# Fitting a nanobody to a DUF2218 domain-containing protein

This site on a DUF2218 domain-containing protein from Gammaproteobacteria mixes acidic side chains with aromatic, aliphatic and basic ones. A binder has to cover the nonpolar surface without burying charges that lack partners. All structures and outcomes here are a model's predictions, plausible but untested by experiment.

Target sequence: MSEQQFTPQLNRVAQVKTPNGSKYLQRLCKHFAHRVSADWDENRGNICFAEGTCTLQADALGLQMICSADSEQELVEIVDTIDRHFIRFAKAEAPELIWQ

Starting nanobody: EVQLVESGGGLVQPGGSLRLSCAASGFGFEYSYMYWVRQAPGKGLEWVSEISKLGGVTKYPQSVRGRFTISRDNAKNTLYLQMNSLRPEDTAVYYCAKAPDNTKLTEALLGSAVRGQGTLVTVSS

Predicted structure:
């Protein structure tokens, strides 16, 4: 392990249009709570990985997910993990998922 | 509940190679940063390698960089350390390790790491 210089935290955001935002939020958070630290209710969630976080907000129009990390390589791993699980959990609806 | 079982140690001549394995169970292995740490006779714990949950980030201290390679197979819940160009100073008990929570392990807190029983590597003529 080595210390790094202070750098701004990086993020990527997905906005998903779906009537099932709360359903997907809760299923994602519940899944990860068995593996990492997660805290959620029907409208918001936070999943804490070792390298960063994913925060979630849901309303009747959809779901916003924000992944954050200190480096691009770490951020890519968080996004990939969330993306793959969301796609699996939302398989029946298959809503469009785009990360910015 | 968390179990880490190291294997693959042995006696090897300088310049030789060994591959260590660690079987993991009782936790979300694929969501954890994993580590190899070692303890030479009469010395404290020293970190040897770090790997991110998907293997995209690996880190090594200068003492082993270029000679050791950490890897993982998340489908088999197994961590590996390939050790090449071994030297007598690499002689140690090697441990597979993780932080006790879902954070990264720091050098200051190596003693709090969850680790297995270790596997002995002896590098000698």
């Amino acid at each position: 392990m080595s210390e790094q210089q202070f750098t701004p935290q990086l993020n990527r955001v997905a906005q998903v249009k779906t009537p099932n935002g709360s359903k997907y939020l809760q299923r994602l958070c519940k899944h990860f709570a068995h593996r990492v630290s997660a805290d959620w209710d029907e409208n918001r969630g936070n999943i804490c990985f070792a390298e960063g976080t994913c925060t979630l907000q849901a309303d009747a129009l959809g779901l916003q997910m924000i992944c954050s990390a200190d480096s691009e390589q770490e951020l890519v791993e968080i996004v990939d993990t969330i993306d793959r699980h969301f796609i699996r959990f939302a398989k029946a609806e298959a809503p469009e998922l785009i990360w910015q | 509940e968390v179990q880490l079982v190291e294997s693959g140690g042995g006696l090897v001549q300088p310049g030789g190679s060994l591959r260590l394995s660690c079987a993991a169970s009782g936790f979300g292995f694929e969501y954890s940063y994993m580590y190899w740490v070692r303890q030479a006779p009469g010395k404290g714990l020293e970190w040897v390698s770090e790997i991110s949950k998907l293997g995209g980030v690996t880190k090594y201290p200068q003492s082993v960089r270029g000679r050791f390679t950490i890897s993982r197979d998340n489908a088999k819940n197994t961590l590996y350390l390939q050790m090449n160009s071994l030297r007598p100073e690499d002689t140690a008990v090697y441990y597979c390790a993780k932080a006790p929570d879902n954070t990264k392990l720091t050098e200051a807190l190596l003693g709090s790491a969850v680790r297995g029983q270790g596997t002995l590597v002896t590098v000698s003529s």

Each trial was built on the baseline, the best design so far, and compared with it. Residues are numbered sequentially along each chain, not by an antibody scheme.

## Trial 1: S52Y/L110E

The binder's S52, in CDR2, hydrogen-bonded to target E77, while L110 in CDR3 had no lasting contact. The variant scored far below the baseline and could not be placed reliably on the target. Tyrosine may have crowded the site, or glutamate may have repelled the target's acids.

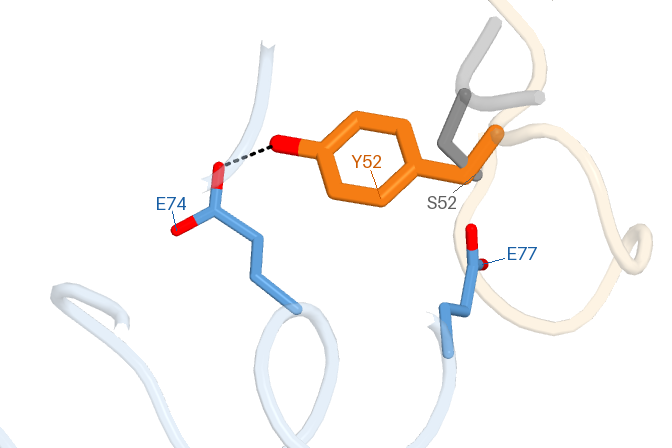
S52Y near target E74 and E77, with the old side chain gray, the new one orange and target residues blue. These views use one predicted model apiece and draw its polar contacts as dashes; the text goes by what most predictions agree on, which may be fewer bonds.

## Trial 2: Y31L/L105V

In CDR1, Y31 hydrogen-bonded to target H31 and H85 and lay against F32, R35 and H85. The binder's L105, in CDR3, made no consistent contact. Predicted affinity fell sharply, and no dependable binding mode emerged. Leucine lacks tyrosine's ring and hydroxyl, a plausible cause, although L105V may have contributed.

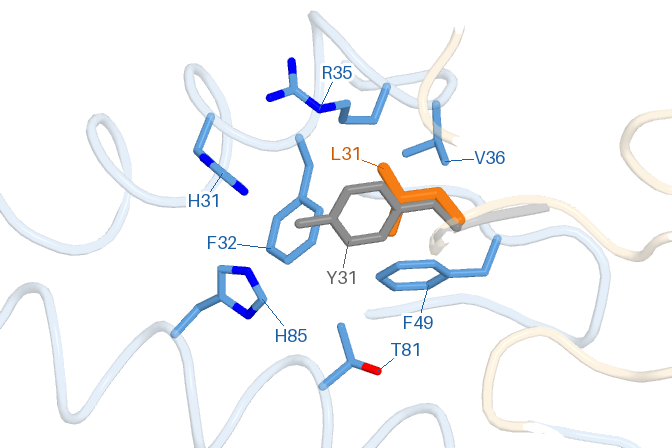
Y31L laid onto the earlier pose, among target residues including H31, F32, R35 and H85.

## Trial 3: G28S/N102F

G28 in CDR1 had no regular partner, and N102 in CDR3 rested against target V36. The pair was predicted to boost binding and became the baseline.

In a shifted pose, S28 remained free, while F102 met target F32, R35, T81 and H85. Binder Y31 lost its contacts with target H31, F32 and R35. Binder Y33 gained a hydrogen bond to target E51, and CDR2 gained packing against target V76 and E77. The phenyl ring may have buried more surface, but neither substitution was tested alone.

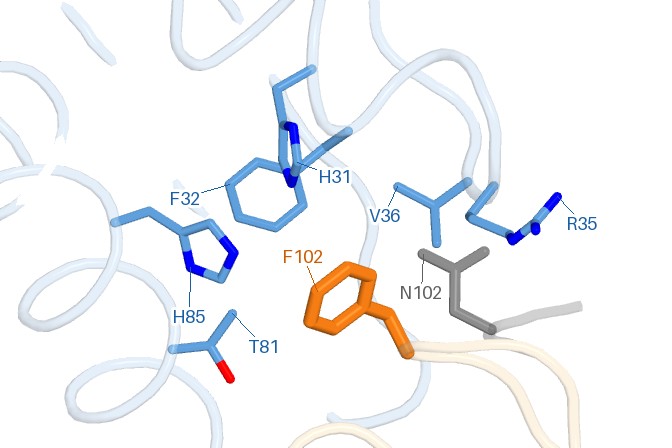
N102F with the old binder laid onto the new pose, near target F32, R35, V36, T81 and H85.

## Trial 4: K53M

K53 in CDR2 formed salt bridges with target E51 and E77, and its backbone hydrogen-bonded to E77. Methionine was predicted to destabilize the complex greatly, leaving the binder's position uncertain. Removing the positive charge probably left these acids poorly compensated.

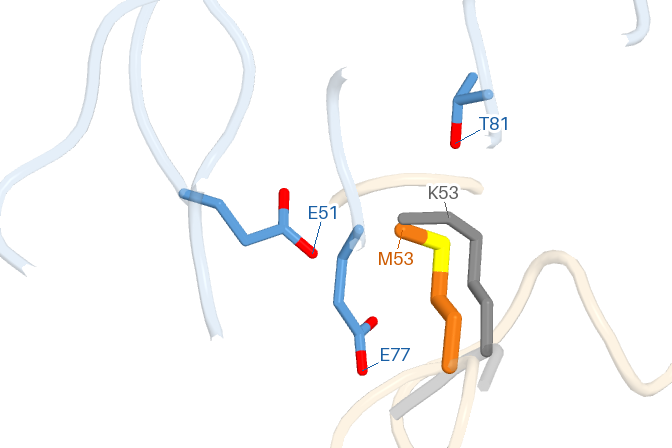
K53M beside target E51, E77 and T81.

## Trial 5: S32A/L54K

S32 in CDR1 had no persistent contact. L54 in CDR2 lay along target V76, E77 and D80, with a backbone hydrogen bond to E77. Predicted affinity dropped steeply, and the model found no convincing arrangement. Leucine's packing may matter more here than an opposite charge, though S32A could also have disturbed its own loop.

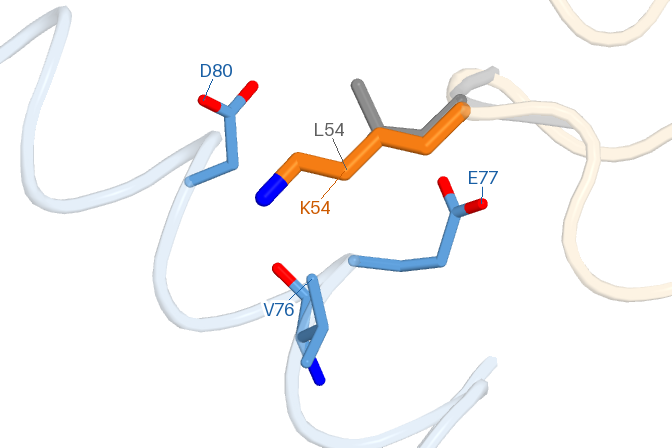
L54K laid onto the earlier pose, with target V76, E77 and D80.

## Trial 6: Y33R

The CDR1 residue Y33 touched target E51 and hydrogen-bonded to it. Arginine scored far above the baseline and was carried forward.

The pose shifted again, with R33 contacting target A50 and forming salt bridges to E51 and E74. Binder Y31 regained target H31, F32 and R35, while binder K53 lost its salt bridges and S52 its packing against target E77. Arginine's broad, positive guanidinium group likely suited this spot because it can engage neighboring carboxylates at once.

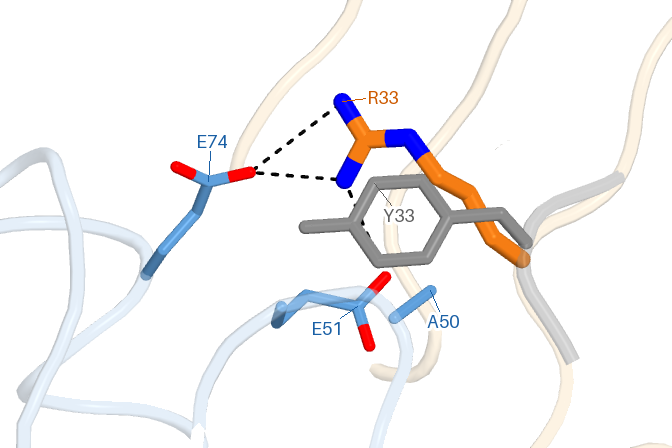
Y33R with the old binder laid onto the new pose, beside target A50, E51 and E74.

## Trial 7: L54R

Binder L54 still leaned on target E77 and D80, its backbone bonded to E77. This substitution was predicted to diminish binding severely, and no trustworthy pose remained. Nearby acids do not guarantee a useful salt bridge: the position may need leucine's compact, nonpolar shape.

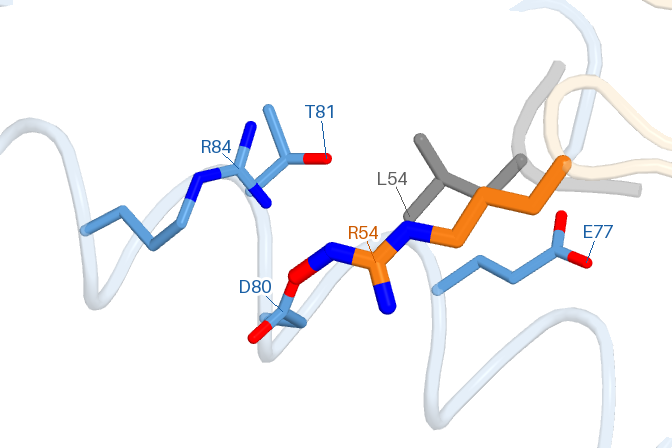
L54R near target E77, D80, T81 and R84.

## Trial 8: R33K/L105N

Binder R33 bridged target E51 and E74 and touched A50, whereas binder L105 only grazed target M1. Predicted affinity fell a long way, with no clear placement of the binder. Lysine keeps the charge but may not span the acids as arginine does. Its effect could not be separated from that of L105N.

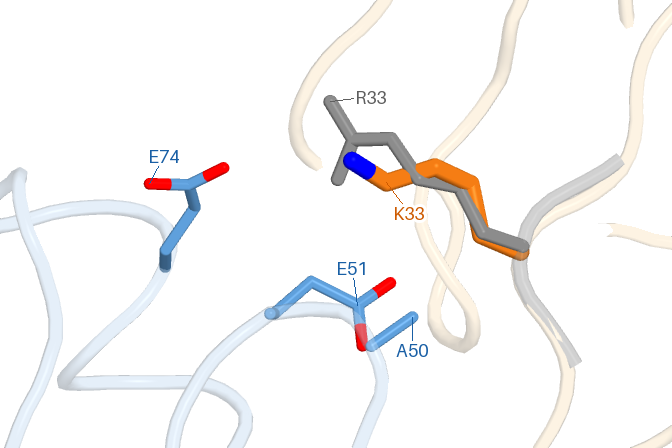
R33K with target A50, E51 and E74.

## Trial 9: L54H

Histidine replaced the CDR2 leucine that lay against target E77 and D80. The design scored far below the baseline, and its pose was unresolved. Like lysine and arginine, histidine is more polar than leucine and differently shaped, which suggests a preference for aliphatic packing.

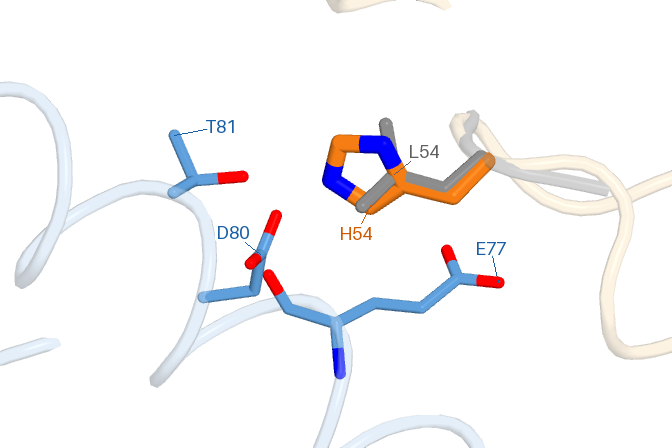
L54H laid onto the earlier pose, near target E77, D80 and T81.

## Trial 10: L105I

Binder L105, in marginal contact with target M1, was exchanged for its isomer. The change was predicted to destabilize the complex markedly. I105 held no stable contact, binder Y31 lost target V36 and F49, and binder F102 lost target S37. Branching nearer the backbone may have altered CDR3, but the contacts do not explain so large an effect.

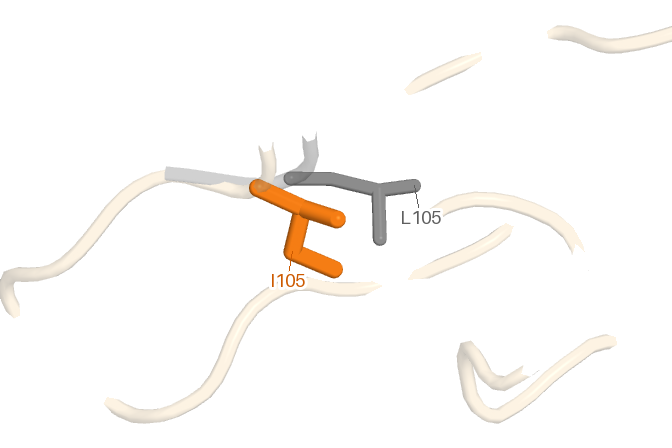
L105I with the old binder laid onto the new pose and no target residue close enough to draw.

## Trial 11: Y31T/G56N

Binder Y31 sat among target F32, R35, V36 and F49, hydrogen-bonding to H31 and H85. The backbone of G56 in CDR2 bonded to target E77. Predicted affinity plunged, and the model could not settle on a complex. Threonine probably could not match tyrosine's reach, and asparagine may have strained a turn suited to glycine.

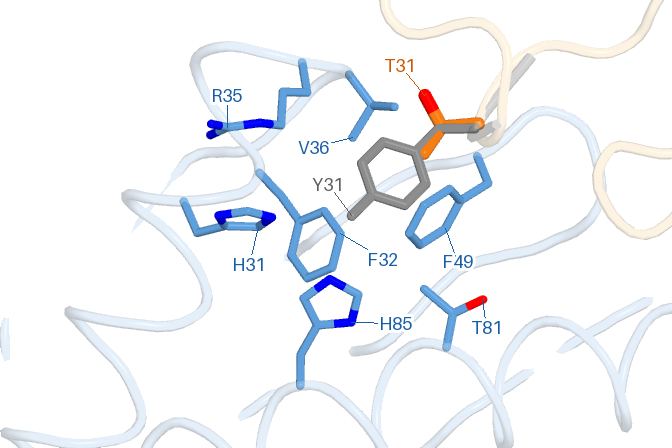
Y31T laid onto the earlier pose, with target residues including H31, F32, F49 and H85.

## Trial 12: Y35W

The binder's Y35, in CDR1, had no sustained contact with the target. Tryptophan scored far below the baseline and gave no reliable pose. No lost contact at this position accounts for that, though the larger ring might have displaced neighboring loops.

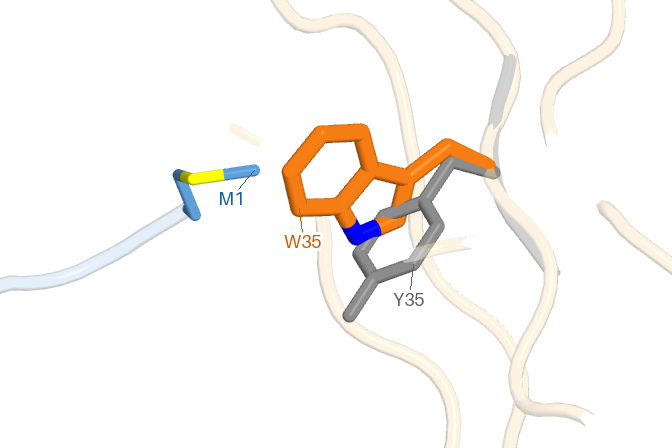
Y35W laid onto the earlier pose, with target M1.

## Trial 13: K53M

In this baseline, binder K53 touched target F49 and E51 and hydrogen-bonded to T81 and the backbone of E77. Its own backbone bonded to E51. Predicted affinity rose with methionine, and the variant became the baseline.

M53 kept that backbone bond to E51 and nestled against target F49, E51, E77 and I78. In trial 4, lysine had been supplying salt bridges. With binder R33 now pairing with E51 and E74, position 53 was probably free to favor nonpolar packing. The value of a substitution can depend on what its neighbors already do.

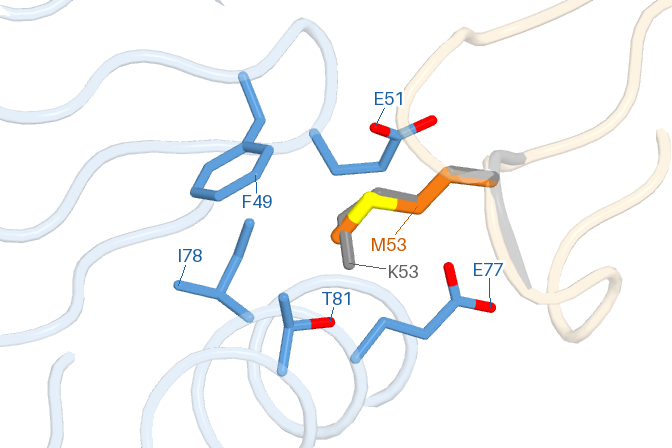
K53M among target F49, E51, E77, I78 and T81.

## Trial 14: Y31R/F102G

Binder Y31 bonded to target H31 and H85 within the patch around F32 and F49. Binder F102 covered target R35 and V36 and shared a backbone hydrogen bond with A50. Replacing both was predicted to diminish binding drastically, and no credible pose was found. Losing the rings likely cost packing, and the new arginine may have been repelled by target R35.

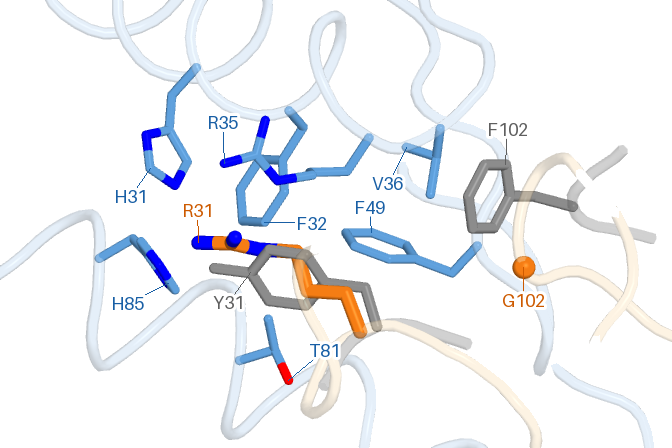
Y31R/F102G near target residues including H31, F32, R35, V36 and H85.

## Trial 15: F102N

This reversion removed the CDR3 ring lying against target R35 and V36. It scored about level with the baseline, so F102 stayed. N102 preserved the backbone bond to target A50 but not the packing, and binder E50 lost its hydrogen bond to target S2. Whatever the ring contributed in trial 3, it now appeared dispensable.

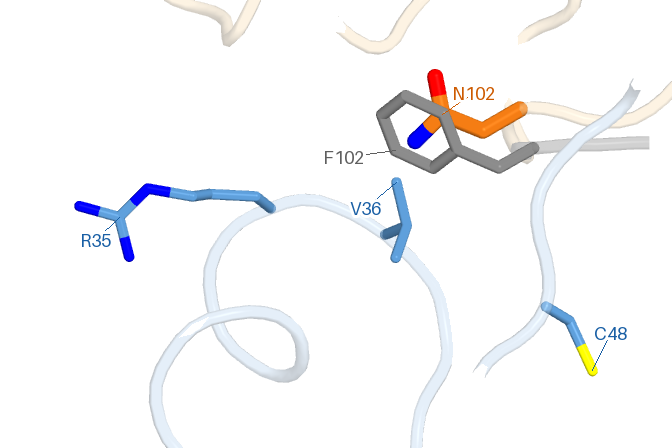
F102N beside target R35, V36 and C48.

## Trial 16: S52M

Binder S52 touched target E51 and hydrogen-bonded to E77. With methionine, predicted affinity fell heavily. M52 contacted target E51, Q73, E74 and E77, and binder M53 gained a backbone bond to E77, but serine's hydrogen bond was gone. As perhaps with tyrosine earlier, a bulky side chain seems to have suited these acids poorly, despite touching more of them.

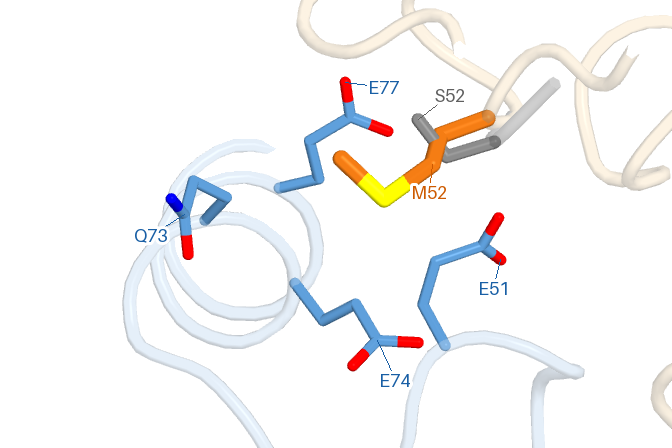
S52M among target E51, Q73, E74 and E77.

## The resulting design: G28S/Y33R/K53M/N102F

The best design came from trial 13. It scored far above the starting nanobody, and its interface was modelled with confidence.

Final sequence: EVQLVESGGGLVQPGGSLRLSCAASGFSFEYSRMYWVRQAPGKGLEWVSEISMLGGVTKYPQSVRGRFTISRDNAKNTLYLQMNSLRPEDTAVYYCAKAPDFTKLTEALLGSAVRGQGTLVTVSS

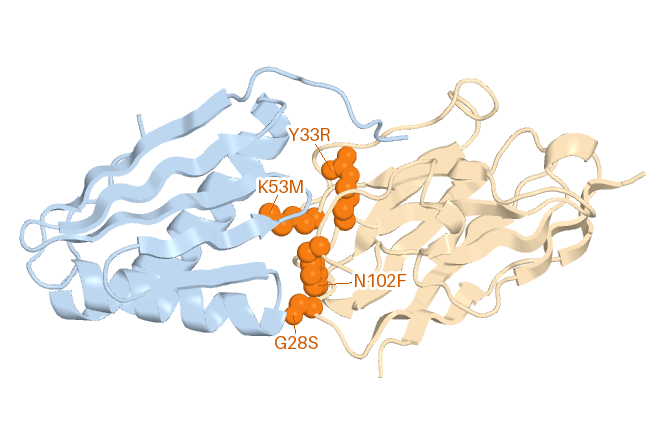
The final complex, with the target pale blue, the binder pale orange and side chains that differ from the start as orange spheres.

## What this target wants from a binder

The predictions favor arginine at binder position 33 to pair with target E51 and E74, with binder K104 also engaging E74. Once that arginine is present, they favor methionine at 53, against target F49 and I78. Tyrosine at 31 appears to anchor the patch around target H31, F32 and H85, though it was never replaced alone.

Along the target helix bearing E77, the model prefers a small hydrogen-bonding serine at binder position 52 and leucine at 54, supported by backbone bonds from L54 and G56. Position 102 accepts phenylalanine or asparagine, both of which keep the backbone bond to target A50.

The predictions argue against bulk at 52 and against basic or polar replacements at 54, however acidic the surroundings. They also favor leaving binder Y35 and L105 alone, since even conservative substitutions there scored far below the baseline despite little direct contact.